Interviewer: How does a minibinder grip a surface made mostly of loops, rich in proline, methionine and leucine, with few polar side chains to pair with? That is the problem at this site on a bacterial ester cyclase.

The target sequence is: MSVDIREIARRDREELWNKGDLSVADEIIAPNCVHHINDPITPALGTGPEGAKKAVSTYRHAFPDLHITIEDMIAEGDRVVVRWTSRGTHNGELMGFPPTHMKITVTGIDIYRIAEGRIQEFWLNWDTMGFMQQLGLEPLPARAMA

The starting binder is: GVEESVEYIRSLAKLFEHILAGGDEGFNYWMRLVILNQILKRLAKMSVEEALEFLRRLREIYKDVDEEVVRDIEKLARMYEKKAQ

The predicted pose of the binder on its target:
């Protein structure tokens, strides 16, 4: 019986992240899963499911109403690509930064490599600068930097 | 007031420590510009005396966080010291 790798990616977004069901991480993430996160904000994930649980807990604490919409899902071979939009309200503390109560909308792309019914490798790129700007954390304008 | 401004910038120092741990120098540079912008916005609303107190306290907050931010704070402090005569 083959495993539908799209279902694994769906569970990551809709069950683990949207519902905060951390036990799903143990079911869908391999113990030696490698995470490639282009994200200087998120705490280091390490290998396996525990880092993913920490990331989910961190962002859901800061954004209790966090919701990720899957916009596209493309599967080829042992890979799944998900293009998503995430929305939430900054109503909790984010790594020492107090809630701003700002509504956030950001987008990202995940790539999953799935084998034996579990995520073996994960790549993420998302709009971290837009995230910070929506929290009111904007850099100096270019002309002011001179 | 000054106390609220100091606490806001202190919260940014906590966040910046996490970002620094990631080691992404491009994002670290960007975040320094964010911190500086927040400092400048608050300074614009302060008297010279308030600004000097604010900057003194910020220097203490950032001295163990980031030397580049400290250098920016010291430059601003010198500018405000000149305004005070």
């Amino acid at each position: 019986m083959s495993v539908d790798i799209r279902e694994i990616a769906r569970r990551d977004r809709e069950e683990l992240w949207n519902k905060g069901d951390l036990s799903v991480a143990d079911e869908i993430i391999a113990p030696n899963c490698v995470h490639h996160i282009n994200d200087p904000i998120t705490p280091a994930l390490g290998t396996g499911p525990e880092g993913a649980k920490k990331a989910v807990s961190t962002y859901r604490h800061a954004f209790p109403d966090l919701h990720i919409t899957i916009e596209d899902m493309i599967a080829e071979g042992d890979r799944v690509v998900v293009r998503w939009t995430s929305r939430g309200t900054h109503n909790g503390e984010l790594m020492g930064f107090p809630p701003t109560h700002m509504k956030i909308t950001v987008t990202g792309i995940d790539i999953y490599r799935i084998a034996e019914g579990r995520i073996q490798e994960f790549w993420l790129n998302w709009d971290t600068m837009g995230f910070m700007q929506q929290l009111g954390l904007e850099p100096l304008p270019a002309r002011a930097m001179a | 007031g000054v106390e609220e401004s100091v606490e806001y910038i202190r919260s940014l120092a906590k966040l910046f420590e996490h970002i620094l741990a990631g080691g992404d120098e491009g994002f670290n540079y960007w975040m320094r510009l964010v911190i500086l912008n927040q400092i400048l916005k608050r300074l614009a609303k302060m008297s010279v005396e308030e600004a000097l107190e604010f900057l003194r306290r910020l220097r203490e907050i950032y001295k163990d966080v980031d030397e580049e931010v400290v250098r920016d704070i010291e430059k601003l402090a010198r500018m405000y010291e000149k305004k005070a005569q």

Designer: Such a surface offers hydrophobic packing, which depends on shape, and backbone hydrogen bonds, which depend on geometry. All structures and outcomes here are inferred from a predictive model, not measured. Each step makes a substitution in the parent sequence, the best design so far, and is judged against it.

Interviewer: What does Leu15→Glu do in the binder's first helix?

Designer: Predicted affinity decreases sharply. Leu15 only grazes the target's Met95, Met132 and Leu137, yet with glutamate the model cannot place the binder reliably. A charge is probably costly among these nonpolar neighbours.

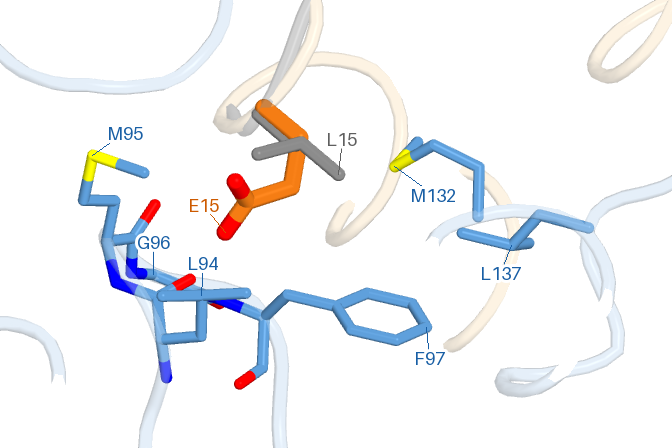
Leu15→Glu laid onto the parent's pose, with the old side chain gray, the new one orange and target residues, including Met95, Met132 and Leu137, blue. Here and below, any dashes link polar atoms that lie close in one sampled model; the text counts only contacts that most of the models share.

Interviewer: And Val34→Leu, in the second helix?

Designer: That variant is expected to be a much weaker binder. Val34 rests against the target's Leu137, Glu138 and Pro139, while leucine yields no convincing complex. The space may be too tight for an extra carbon.

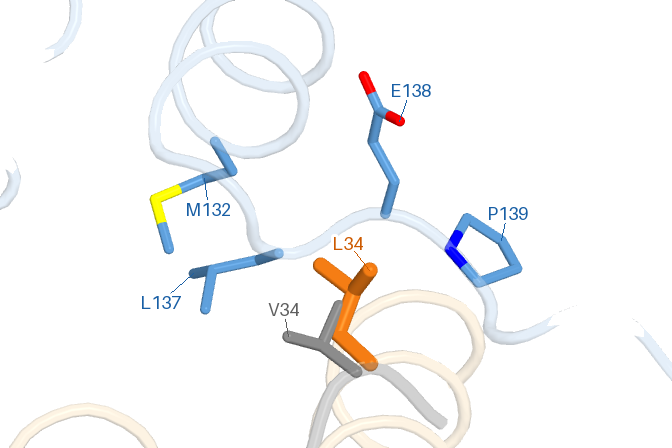
Val34→Leu beside target Leu137, Glu138 and Pro139.

Interviewer: What about Val34→Trp?

Designer: It is predicted to be strongly deleterious. Valine's fit against the target loop again gives way to an uncertain placement, consistent with a size limit.

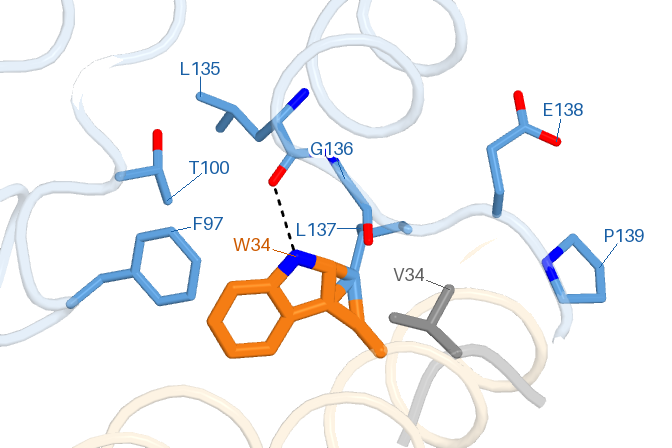
Val34→Trp with target Phe97 and Leu135 through Pro139.

Interviewer: Next door, how does Leu33→Val fare?

Designer: The design is far less likely to bind, by the model. Leu33 touches the target's Pro139 and Met145, and its backbone hydrogen-bonds to that of target Leu140. With valine, no dependable arrangement emerges. Branching so near the backbone may disturb the helix or that bond.

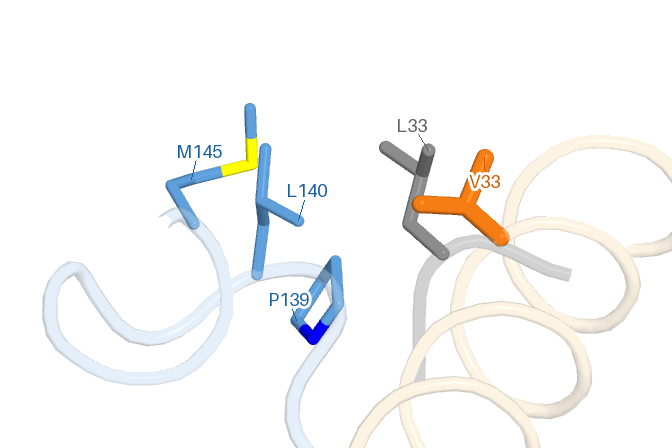
Leu33→Val near target Pro139, Leu140 and Met145.

Interviewer: And Leu33→Tyr?

Designer: Predicted affinity decreases, though less steeply. The binder's position is again uncertain, so what replaces leucine's contacts is unclear. A rigid ring may be awkward beside the target's Pro139.

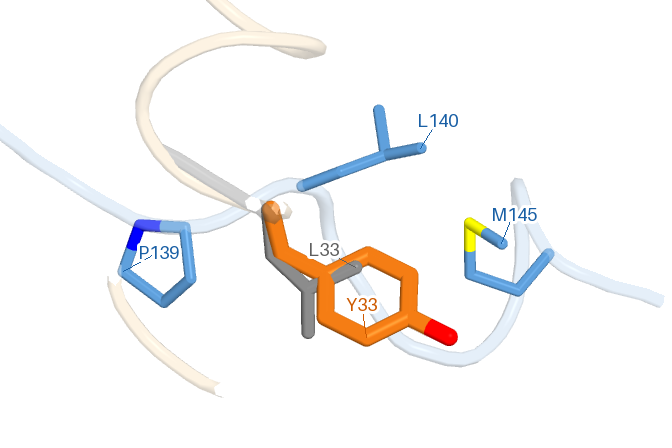
Leu33→Tyr near target Pro139, Leu140 and Met145.

Interviewer: Back in the first helix, what comes of Leu12→Phe?

Designer: It is predicted to be harmful. Both side chains meet the target's Phe97 and Leu137, but binder Ser11 loses its contact with Phe97. The larger ring perhaps nudges the helix away.

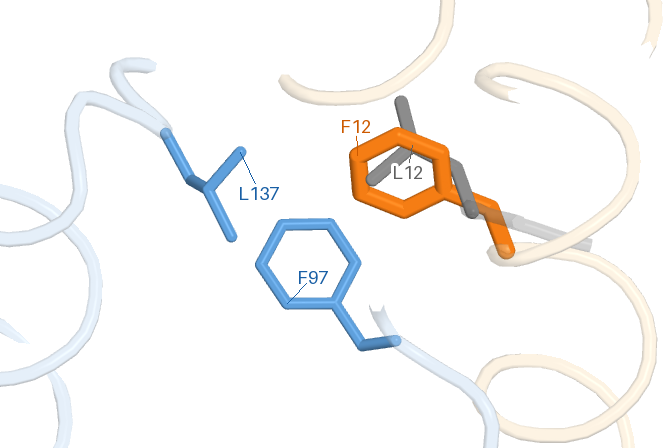
Leu12→Phe with target Phe97 and Leu137.

Interviewer: What does Asn37→Glu do in the second helix?

Designer: A weaker binder is expected. Asn37 hydrogen-bonds to the backbone of target Glu138 and lies against Pro139 and Leu140. Glutamate keeps only the Leu140 contact, and binder Leu33 loses its backbone bond as well. Asparagine's amide can donate a hydrogen bond and a carboxylate cannot, which may explain the difference.

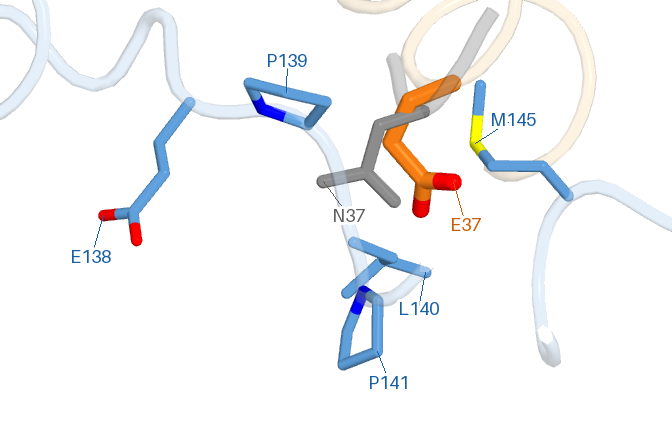
Asn37→Glu alongside target Glu138, Pro139 and Leu140.

Interviewer: How about Gly22→Gln, at the end of the first helix?

Designer: Predicted affinity increases. Glycine has no consistent contact, whereas glutamine reaches the target's Pro40, plausibly extending the interface over the proline ring. Gln22 joins the parent sequence.

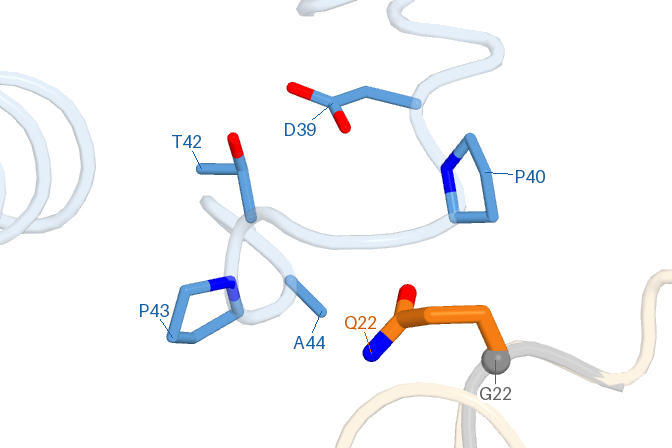
Gly22→Gln near target Asp39, Pro40 and Thr42.

Interviewer: And Leu36→Gln, in the second helix?

Designer: This step is predicted to be neutral. Glutamine lies against target Leu140 as leucine does, so that contact seems not to need a wholly nonpolar partner. Binder Ile19 and Asp24 gain contacts with target Ile41 and Pro40 respectively, without evident benefit. Leu36 stays.

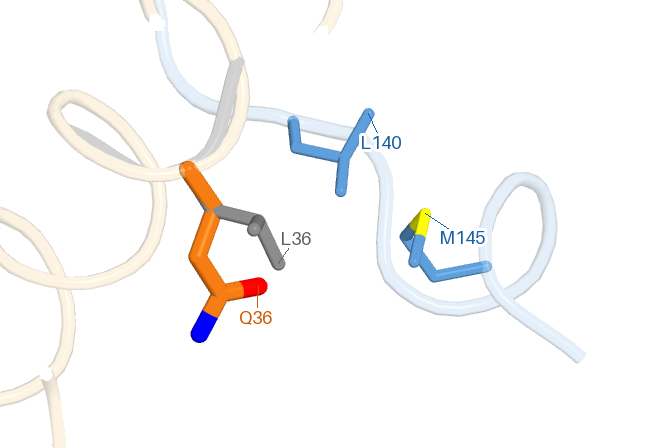
Leu36→Gln beside target Leu140 and Met145.

Interviewer: What of Ala84→Leu, in the fourth helix?

Designer: Predicted affinity is essentially unchanged. Neither residue makes a lasting contact with the target, and alanine is retained.

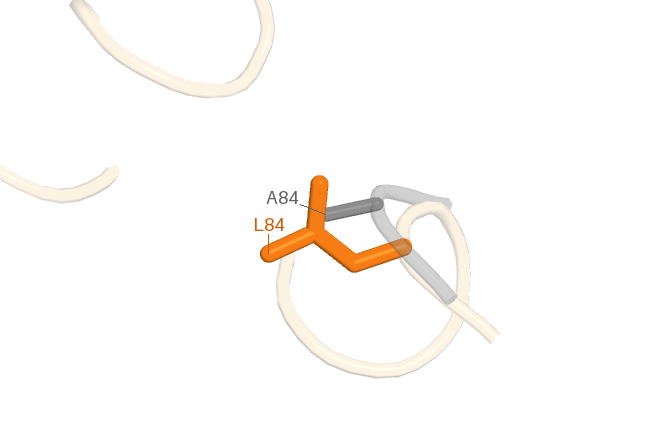
Ala84→Leu, with no target residue near enough to draw.

Interviewer: What happens with Leu12→Val?

Designer: It is predicted to be beneficial, and is carried forward. Valine touches the same target residues, Phe97 and Leu137, so the contacts alone do not explain the gain. Taken with the phenylalanine result, it suggests that a smaller side chain lets the first helix settle more comfortably.

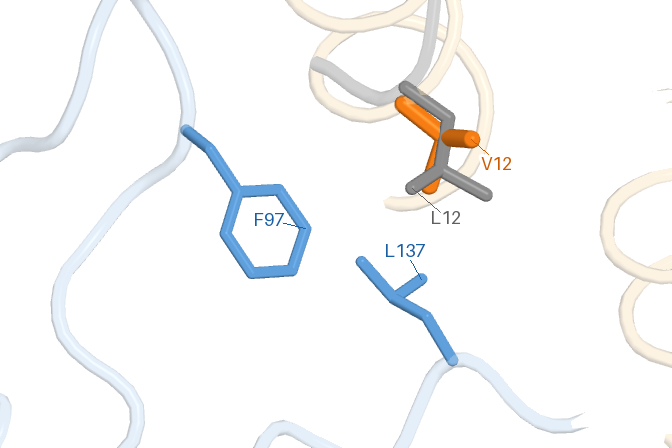
Leu12→Val with target Phe97 and Leu137.

Interviewer: And Leu33→Met?

Designer: The variant is about as likely to bind, by the model. Methionine gives up target Met145 but preserves the Pro139 contact and the backbone bond to Leu140. Its flexible chain may adapt where valine and tyrosine cannot. The parent sequence keeps leucine.

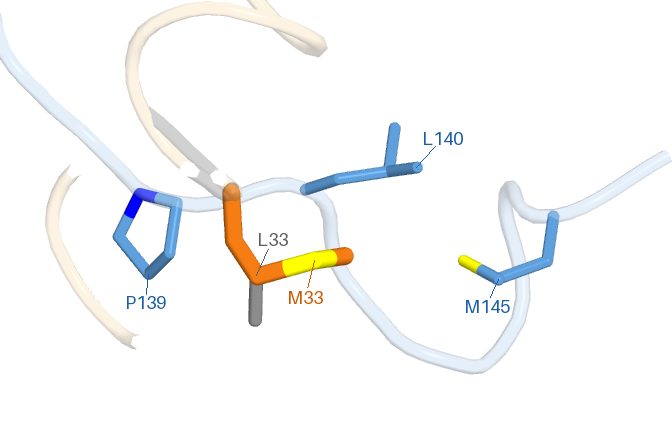
Leu33→Met near target Pro139, Leu140 and Met145.

Interviewer: How does Trp30→Met fare, in the second helix?

Designer: It is predicted to be very harmful. Tryptophan spans the target's Met129, Met132, Gln133 and Pro139, while methionine reaches only Met129. Nearby contacts shift too: binder Gln22 loses target Pro40, and binder Phe27 trades target Ile41 for Asn38 and Asp39. The broad indole ring probably anchors the binder by bridging the target's helix and the following loop.

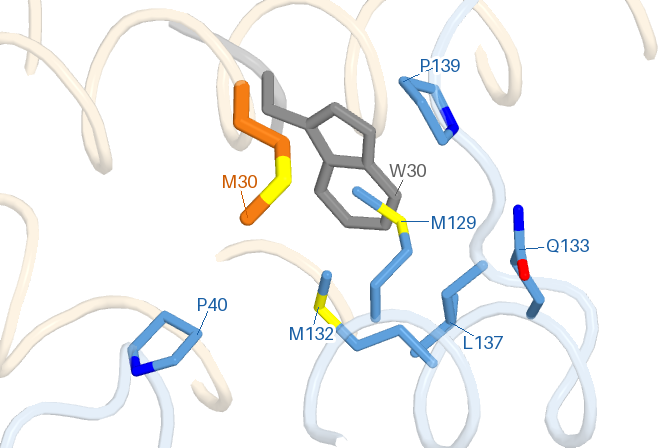
Trp30→Met among target Met129, Met132, Gln133 and Pro139.

Interviewer: And Phe27→Met, a turn earlier?

Designer: Predicted affinity decreases. Phenylalanine nestles among the target's Pro40, Ile41, Thr128 and Met129, but methionine merely brushes Pro40. Binder His18 and Ile19 pick up contacts, while Leu15 loses target Met95 and Trp30 loses target Gln133. A flat ring seems to fill this space better than a slender chain.

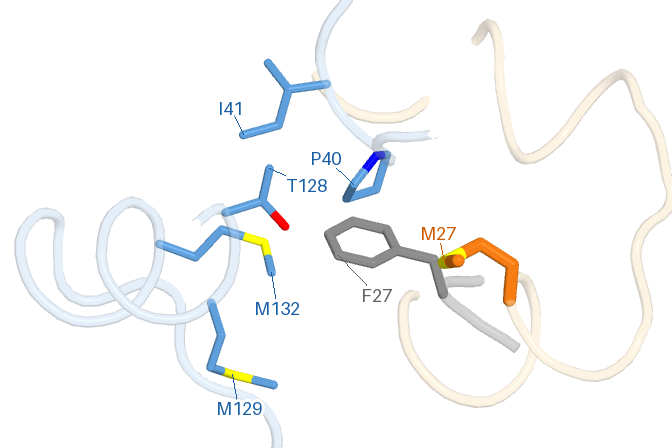
Phe27→Met among target Pro40, Ile41, Thr128 and Met129.

Interviewer: What does Val34→Ala do?

Designer: This variant is expected to be a weaker binder. Alanine retains target Leu137 but loses Glu138 and Pro139. Since leucine and tryptophan fare worse still, the position appears to suit valine's size, with underfilling less costly than crowding.

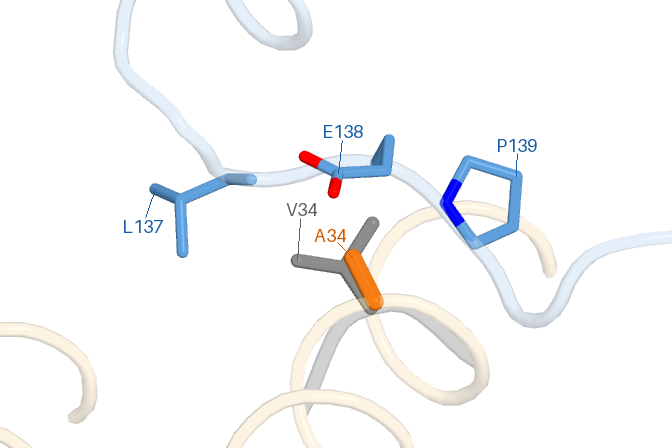
Val34→Ala beside target Leu137, Glu138 and Pro139.

Interviewer: How about Met31→Phe, on the same helix?

Designer: The design is more likely to bind, by the model. Methionine contacts only target Met132, and phenylalanine adds Leu137. The ring presumably covers more of this hydrophobic patch, with less flexibility to lose. Phe31 enters the parent sequence.

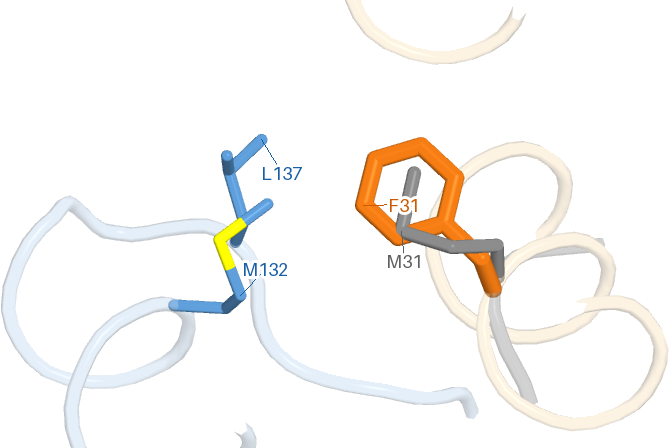
Met31→Phe with target Met132 and Leu137.

Interviewer: And Ser11→Met, in the first helix?

Designer: That substitution is predicted to be deleterious. Serine sits against target Phe97 and Pro98. Methionine keeps only Pro98, and binder Lys14 loses target Gly96. A small residue may let this loop approach more closely.

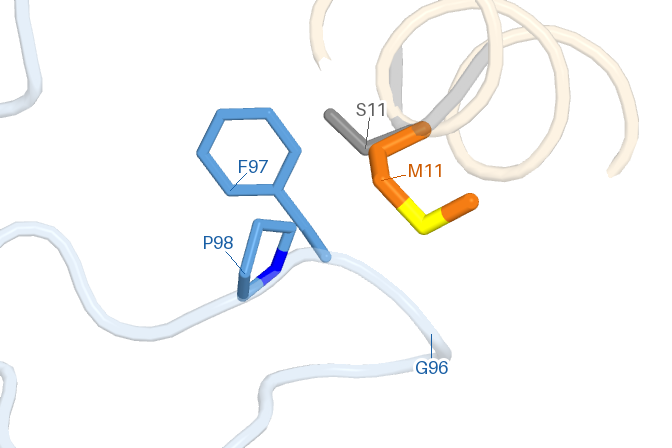
Ser11→Met alongside target Gly96, Phe97 and Pro98.

Interviewer: What comes of Leu33→Gln?

Designer: It is predicted to be harmless, but offers no gain and is not kept. Like leucine, glutamine touches target Pro139 and maintains the backbone bond to Leu140. Shape seems to matter more than polarity here, as the tolerated residues all lack both a ring and a branch at the first side-chain carbon.

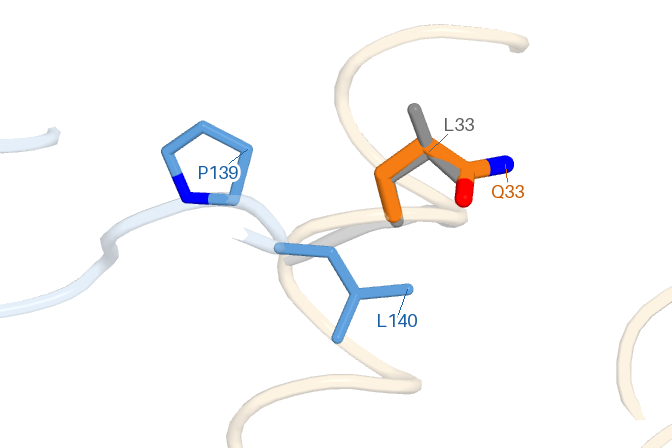
Leu33→Gln near target Pro139 and Leu140.

Interviewer: And the reversal, Gln22→Gly?

Designer: Predicted affinity decreases greatly, so Gln22 stays. Its contact with target Pro40 disappears, and contacts shift along the first helix: binder Ser11, Lys14 and Leu15 lose target Pro98, Gly96 and Met132 respectively, while others form. Glutamine may help both by touching the target and by steadying a helix end that glycine leaves flexible.

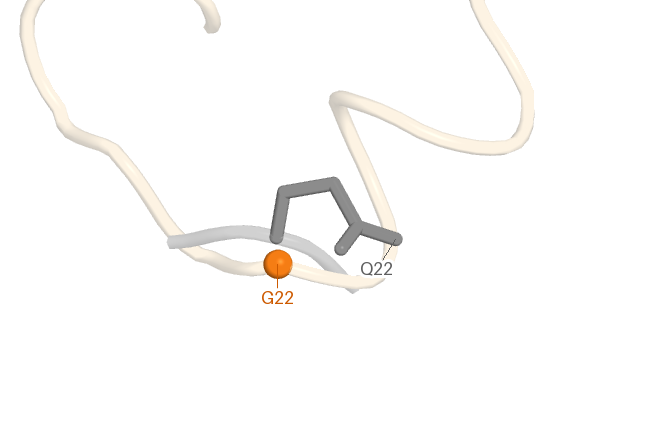
Gln22→Gly, with the parent binder laid onto the new pose and no target residue near enough to draw.

Interviewer: Which design ranks highest overall?

Designer: The one combining Leu12→Val, Gly22→Gln and Met31→Phe. It is expected to be a much stronger binder than the start, and its interface is modelled with confidence.

Its sequence is: GVEESVEYIRSVAKLFEHILAQGDEGFNYWFRLVILNQILKRLAKMSVEEALEFLRRLREIYKDVDEEVVRDIEKLARMYEKKAQ

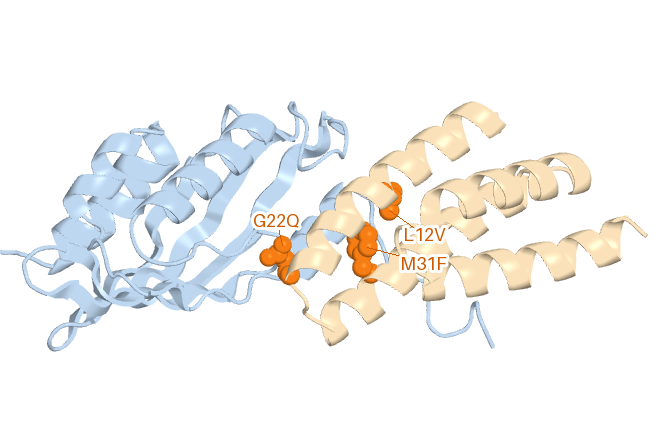
The whole final complex, with the target pale blue, the binder pale orange and the side chains that differ from the start as orange spheres.

Interviewer: So what does this target want from a binder?

Designer: The predictions favor an aromatic face on the binder's second helix. Phe27 meets target Pro40, Ile41 and Met129, Trp30 bridges the target's helix and Pro139, and Phe31 covers target Met132 and Leu137. Further along, they favor a snug Val34, with Asn37 and the backbone of binder residue 33 hydrogen-bonding to the target's backbone from Glu138 to Leu140. Binder position 33 accepts leucine, methionine or glutamine, and position 36 leucine or glutamine.

On the first helix, they favor a small Ser11, a compact Val12 and a nonpolar Leu15 near target Phe97, with Gln22 reaching target Pro40. They disfavor glutamate at binder positions 15 and 37, extra bulk at 11, 12 and 34, alanine at 34, valine or tyrosine at 33, glycine at 22, and methionine in place of the rings at 27 and 30.